Designing a minibinder against a DUF1579 domain-containing protein

The binder covers a face of beta strands and adjoining loops on its target, a DUF1579 domain-containing protein from Cystobacterineae. This surface mixes aromatic rings with small polar side chains and a few charges.

Target sequence: MKRFQWYVMGSVLTAGLLGVAHEAAGEAPAAEPSMISQCKPSMLKGHYVYATDGYIVRGSEQIPFAEAGHDFFPGDGTLTGWATDSTNGEITRSAYSGTYTLDADCSGTMTIIDNSGDTTHFDFFVTKNGATITYIQTDAGYVSSAFEVRRD

The starting binder, a helical protein of 70 residues: MFDEFSSSSDVDGLSQEELQAYFARALVKLQKLPAEYKKYIDPAFKAVMKAEKTGDLSDMKKVARELVSL

Backbone model:
């Protein structure tokens, strides 16, 4: 997959990012209980569809890409998904898994893991009913944002 | 090793949602394990996609039985 190859080359540079499995960024130690507890990881539950587009910056070169896909969220801080990607006009189809944290302020982070174990990273923001997600890729050299909605 | 991701080692009784939740957790672990475990990744993804598209859980149950026995 061409998008997979590009991410693999970029993602490897974040090798020190092994956020320990028990260290959830979504654990807000000082959160005001009832007034700011509007979001939690379990509200992302069910099937979602998304689209993203952007480009990869490599030196002076900008490589366009777009992707549309489907995510399944069990509600436990994990997901699986599959997508079709067009990178510089080359189509690939892939499946992936991932993990996320979601803070009470309805922001969070997500890591997507491809078949090779390489990772891509996102900051995301969720409506308080969990129906809509916006996210942006945080890997160096990627300029990409996405809109995702609950399908059912 | 993978039985910790299910409340039951008898995967035949799990619903589609329970099996998909099991695979969401199991796939995260599989992606981080040594290369001899990679043979389960593609079958697991294909089984999930088949269940999503058709409602046929047979491949998910087959792969899950193999995984919980590891």
């Amino acid at each position: 997959m061409k998008r997979f190859q590009w991410y693999v080359m970029g993602s490897v540079l974040t090798a020190g990012l092994l956020g320990v499995a028990h260290e959830a960024a979504g654990e807000a130690p000082a959160a005001e209980p009832s007034m700011i507890s509007q979001c939690k990881p379990s509200m992302l539950k069910g099937h979602y569809v998304y689209a993203t587009d952007g480009y990869i910056v490599r030196g002076s070169e900008q490589i366009p890409f777009a992707e549309a896909g489907h995510d399944f969220f069990p509600g436990d801080g994990t997901l699986t998904g599959w997508a079709t990607d067009s990178t510089n006009g080359e189509i690939t189809r892939s499946a992936y898994s991932g993990t996320y944290t979601l803070d009470a302020d309805c922001s969070g982070t997500m890591t997507i893991i491809d078949n090779s174990g390489d990772t891509t990273h996102f900051d995301f923001f969720v409506t308080k009913n969990g129906a809509t997600i916006t996210y942006i890729q945080t890997d160096a050299g990627y300029v990409s944002s996405a809109f995702e909605v609950r399908r059912d | 090793m993978f039985d910790e991701f299910s409340s039951s080692s008898d995967v035949d009784g799990l619903s589609q949602e329970e099996l998909q939740a099991y695979f969401a957790r199991a796939l995260v672990k599989l992606q981080k394990l040594p290369a001899e475990y990679k043979k389960y990744i593609d079958p697991a993804f294909k089984a999930v996609m088949k269940a999503e598209k058709t409602g046929d859980l047979s491949d998910m149950k087959k792969v899950a039985r193999e995984l919980v026995s590891l």

The binder's first helix runs from the target's Phe72 and Pro74 toward its Ile113, and the second runs from the target's Asn115 toward its Trp82 and His47. All structures and outcomes here come from computation, with nothing measured in an experiment. Each mutant is made from, and compared with, the best design so far, called the incumbent.

1. What does E52F do in the second helix? Predicted affinity decreases. The binder's Glu52 hydrogen-bonds to target His47 and rests against target Trp82. Phenylalanine cannot make that bond, a plausible cause, although the mutant has no reliable modelled placement to confirm it.

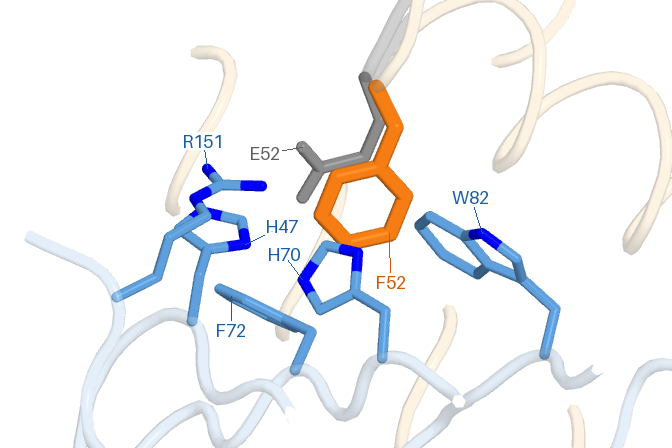
E52F, overlaid on the incumbent's pose near target His47 and Trp82, with the old side chain gray, the new one orange and target residues blue. In every panel, a dashed line is a polar contact in that particular model; the discussion ignores those that don't recur across predictions.

2. How does Q20M/A21S/K38R/F45I fare? It lowers predicted affinity. Binder Gln20 and Ala21 lie against target Phe72 and Pro74, binder Phe45 covers target Ala95, Tyr96, Ser97 and Asn115, and binder Lys38 has no steady partner. The mutant's placement is uncertain, and no edit can be singled out.

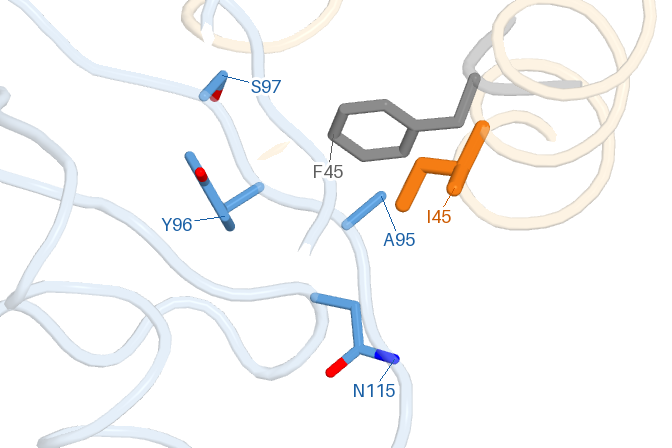
F45I beside target Ala95, Tyr96, Ser97 and Asn115.

3. What follows from Q31M/I41L/D42R/F45Y? Predicted affinity decreases sharply. Binder Gln31 hydrogen-bonds to the target's Ser97 and Asp114 backbone, and binder Asp42 to target Asn115. Removing the amide and reversing the charge may disrupt this polar patch, but the new contacts are unresolved.

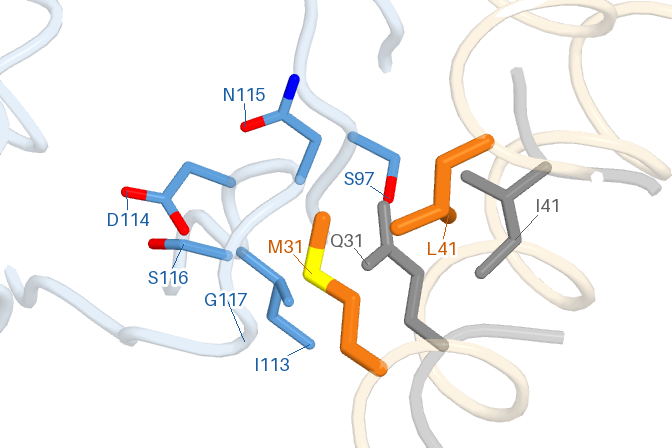
Q31M/I41L near target Ser97, Ile113, Asp114 and Asn115.

4. What does A24S do in the first helix? Predicted affinity increases greatly, and this mutant becomes the incumbent. Binder Ser24 keeps alanine's contact with target Pro74 and adds hydrogen bonds to the target's Thr78 and Leu79 backbone. Its hydroxyl appears to reach polar partners while adding very little bulk.

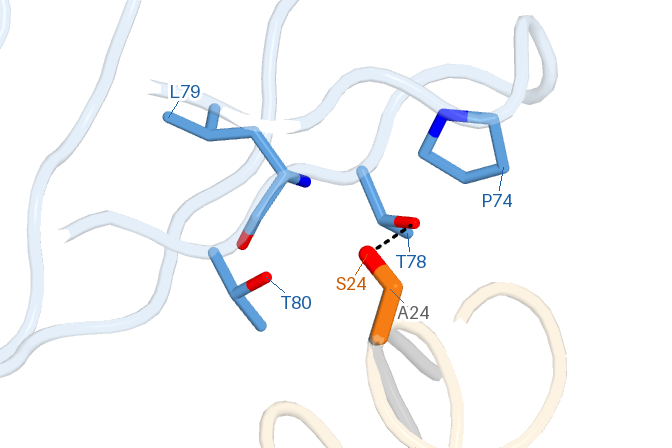
A24S among target Pro74, Thr78, Leu79 and Thr80.

5. How does S24N/L27S/F45I/M49R compare? There is a large decrease in predicted affinity, with no dependable pose. The binder gives up Ser24, along with Phe45 on the target's strand and Met49 against target Trp82. Its Leu27 only grazes target Thr80 and Ser97. Any of these replacements could contribute.

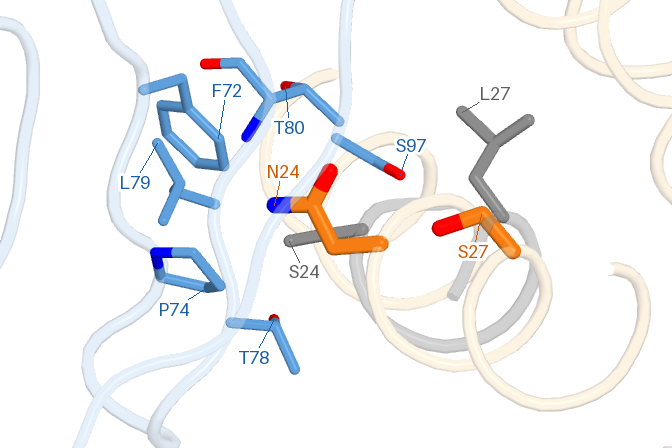
S24N/L27S, overlaid on the incumbent's pose near target Pro74, Thr78 and Ser97.

6. What happens with V28K/Q31S? Predicted affinity falls steeply. Binder Val28 sits against target Thr78 and Thr99, while binder Gln31 reaches the target's Ile113 and Asp114 backbone. A long, charged lysine may fit poorly and serine may fall short, though the mutant cannot be placed with confidence.

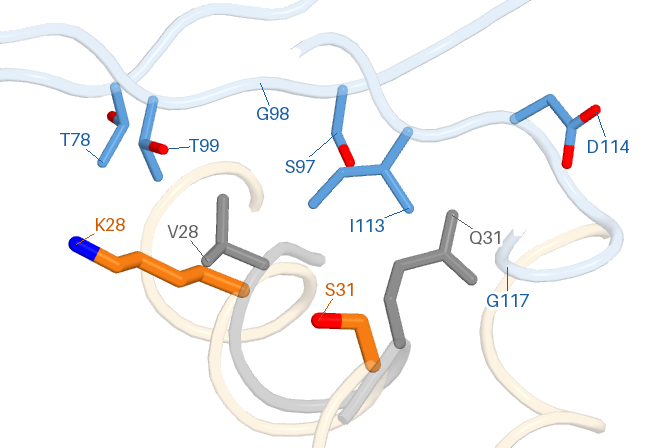
V28K/Q31S, overlaid on the incumbent's pose near target Thr99, Ile113 and Asp114.

7. What is the effect of E17M/K38L/I41G/E52G? Predicted affinity decreases greatly, and the pose is uncertain. Binder Glu17 and Lys38 hardly reach the target, but binder Ile41 meets target Asn115, and binder Glu52 meets target His47 and Trp82. Glycine removes those side chains and may also loosen the second helix.

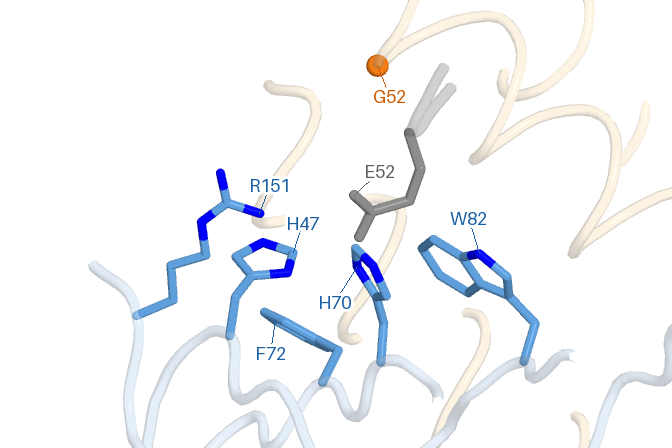
E52G near target His47, His70 and Trp82.

8. How does E17F/Q31H fare? Predicted affinity increases, and both edits join the incumbent. Where binder Glu17 only brushes the surface, Phe17 lies against target Lys45, Phe72 and Pro74, plausibly burying nonpolar area. Binder His31 loses glutamine's bond to the target's Asp114 backbone, keeps its contact with target Ile113 and adds target Asn115. The two contributions cannot be separated.

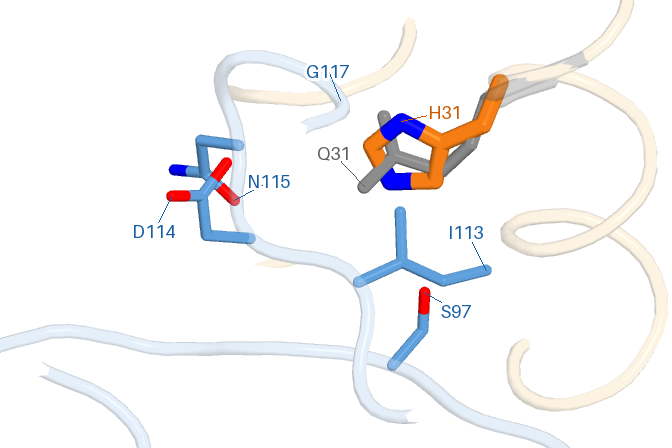
Q31H beside target Ile113, Asp114 and Asn115.

9. What does M49V do? It decreases predicted affinity. At binder position 49, methionine and valine both contact target Trp82, so the contacts do not explain the difference.

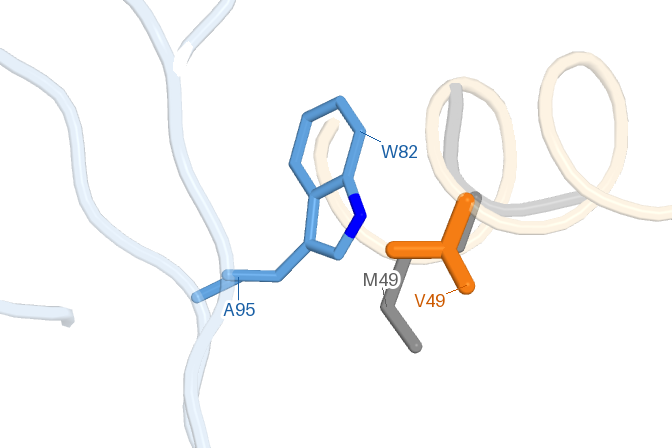
M49V beside target Trp82 and Ala95.

10. What comes of S24D/H31M/F45M/V48L? Predicted affinity drops sharply, leaving no trustworthy pose. Every edited binder residue touches the target, including Val48 against target Trp82. Burying aspartate's charge in place of the binder's Ser24 could be costly, but that edit is not isolated.

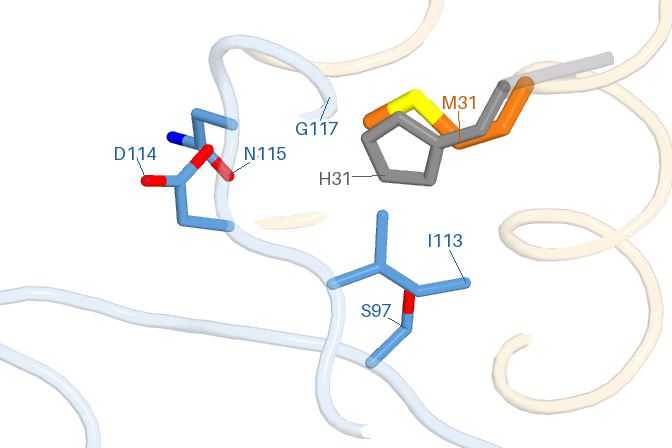
H31M, overlaid on the incumbent's pose near target Ile113 and Asn115.

11. How does Q20L/S24A/V28A/D42S compare? Predicted affinity decreases greatly. Binder Leu20 still meets target Phe72, and binder Ala24 still fits but lacks serine's hydrogen bonds. Binder Ala28 barely reaches target Thr99, and target Asn115 loses both its bond to binder position 42 and its packing with binder His31. A new contact between binder Leu27 and target Ser97 apparently cannot compensate.

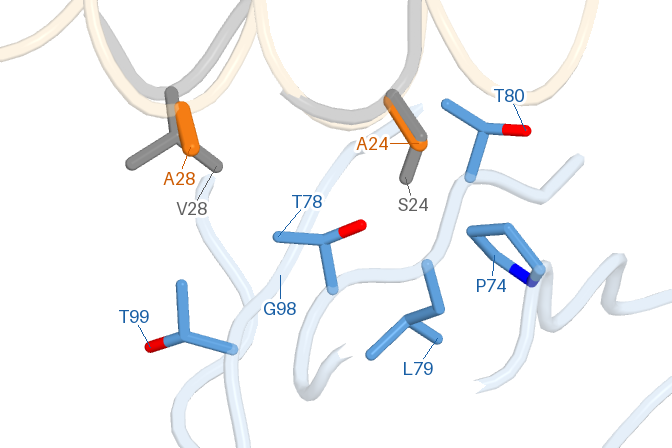
S24A/V28A near target Pro74, Thr78, Leu79 and Thr99.

12. What happens with F17I/A21W? A large decrease in predicted affinity follows. Binder Phe17 and Ala21 both lean on target Pro74. Tryptophan may crowd a space that suits alanine, and isoleucine may cover less than the ring does, but there is no reliable pose to check.

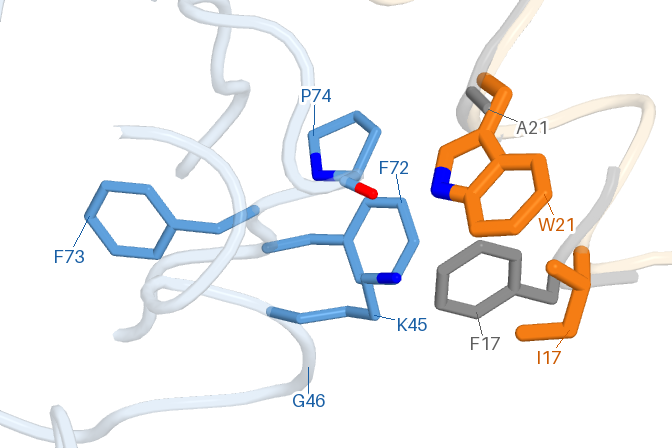
F17I/A21W near target Lys45, Phe72 and Pro74.

13. What does F17E/I41F/M49R/V63L do? Predicted affinity falls greatly, and the placement is unresolved. Charges replace the binder's Phe17 and Met49, which may spoil packing against target Phe72 and Trp82. Binder Ile41 only skims target Asn115, and Val63, in the binder's third helix, has no consistent target contact.

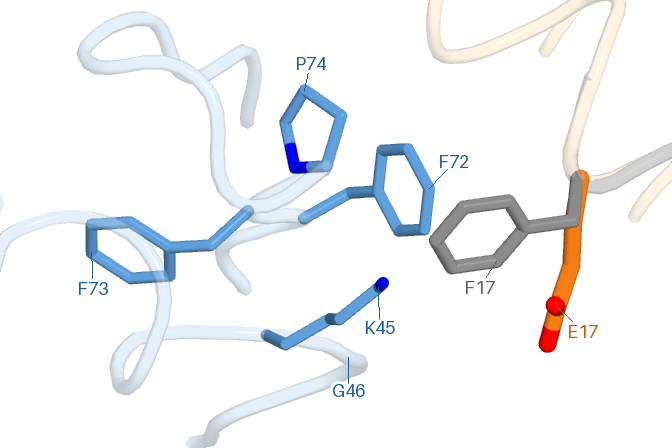
F17E near target Lys45, Phe72 and Pro74.

14. How does Q20T/D42Y/F45I/M49Q fare? It strongly decreases predicted affinity. The edits replace the binder's partners for target Phe72, Asn115, Tyr96 and Trp82 all at once. Without a credible pose, the cause remains open.

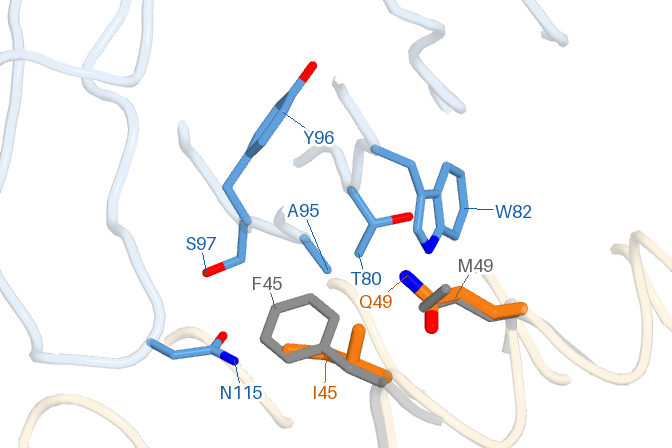
F45I/M49Q, overlaid on the incumbent's pose near target Trp82, Ala95 and Tyr96.

15. What does E52F do on the present incumbent? Predicted affinity decreases sharply. Binder Phe52 settles against target His70, Gly81 and Trp82, but glutamate's hydrogen bond to target His47 is gone. Together with mutant 1, this suggests that a polar partner matters more here than aromatic packing.

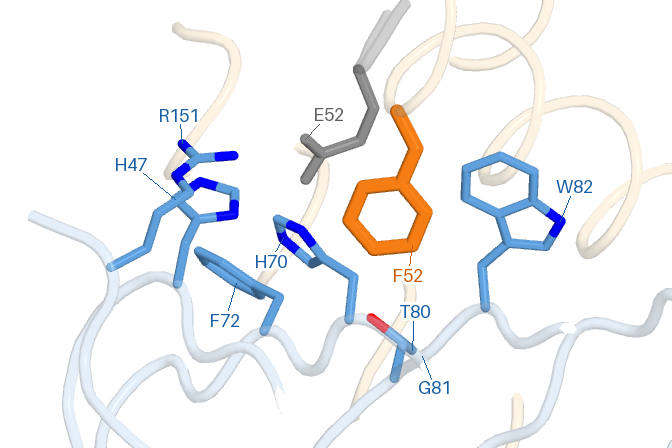
E52F among target His47, His70, Gly81 and Trp82.

16. What follows from M1L/Y22F/F45L/M49V? Predicted affinity increases, and all four edits enter the incumbent. Binder positions 1 and 22 have no steady target contact before or after. Binder Leu45 keeps target Ala95, Tyr96 and Asn115 but leaves Ser97, which binder Leu27 now covers. Binder Ile41 closes on target Asn115, binder Glu52 shifts its packing from target Trp82 to His70, and binder Val49 stays on that tryptophan. Since M49V alone lowers predicted affinity, the gain presumably depends on the other edits or on the combination.

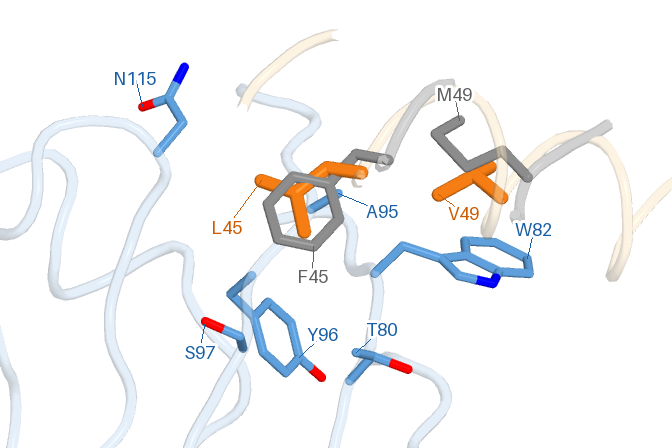
F45L/M49V near target Trp82, Ala95, Tyr96 and Asn115.

17. What is the effect of D42F? Predicted affinity decreases greatly. Binder Phe42 touches target Asn115 but cannot replace aspartate's hydrogen bond, the likely reason. Elsewhere, binder Arg25 loses its packing against target Asp76, while binder Glu52 regains target Trp82 and forms a salt bridge with target Arg151, apparently too little to compensate.

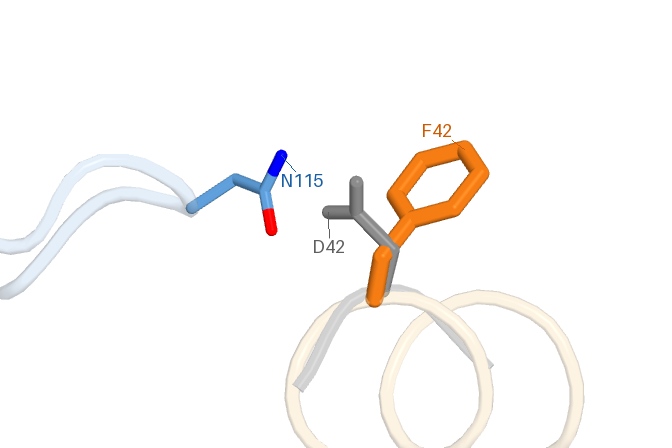
D42F beside target Asn115.

18. How does Q20F/S24L/D42N/V49L compare? Predicted affinity drops steeply, and the mutant's contacts cannot be assigned. Leucine at binder position 24 is bulkier than serine and has no hydroxyl for the target's Thr78 and Leu79 backbone. That is one possible cause, but the edits facing target Phe72, Asn115 and Trp82 may also matter.

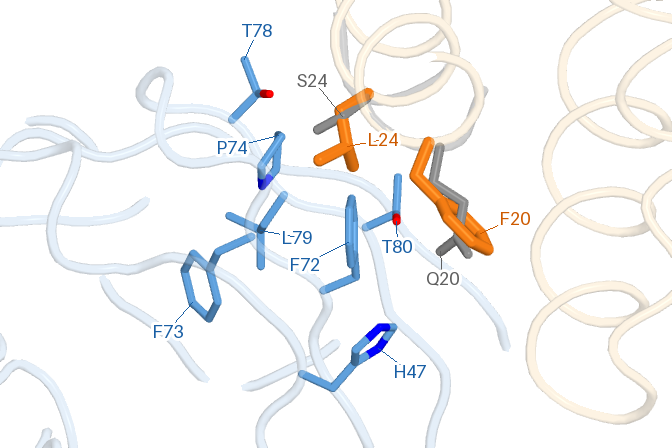
Q20F/S24L, overlaid on the incumbent's pose near target Phe72, Pro74 and Thr78.

The best design overall is mutant 16, which carries M1L/E17F/Y22F/A24S/Q31H/F45L/M49V. Its predicted affinity is far above that of the starting binder, and its interface is modelled with confidence.

Final sequence: LFDEFSSSSDVDGLSQFELQAFFSRALVKLHKLPAEYKKYIDPALKAVVKAEKTGDLSDMKKVARELVSL

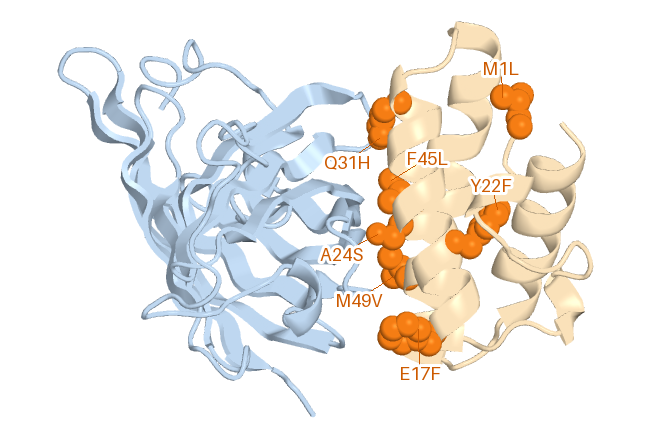
The final complex, with the target pale blue, the binder pale orange and side chains that differ from the start as orange spheres.

The predictions favor a binder that sets well-placed hydrogen bonds among nonpolar contacts. The clearest evidence comes from single edits. Binder position 24 favors a small hydroxyl, serine, facing the target's Thr78 and Leu79 backbone. Binder Asp42 and Glu52 supply hydrogen-bond partners for target Asn115 and His47, and phenylalanine at either position lowers predicted affinity.

The remaining preferences rest mostly on combined edits and modelled contacts. In the binder's first helix, they are an aromatic Phe17 and a small Ala21 by target Pro74, Gln20 on target Phe72, Arg25 salt-bridged to target Asp76, Leu27 and Val28 on target Ser97 and Thr99, and His31 by target Ile113. In the second helix, nonpolar side chains suit positions 41 and 45, near target Asn115, and position 49, which shares target Trp82 with binder Lys53. Methionine is favored over valine at 49 when nothing else changes.

The predictions argue against trading the hydrogen bonds for hydrophobic bulk. More tentatively, they disfavor large side chains at binder positions 21 and 24, charges at 17, 28 and 49, and glycines in the second helix.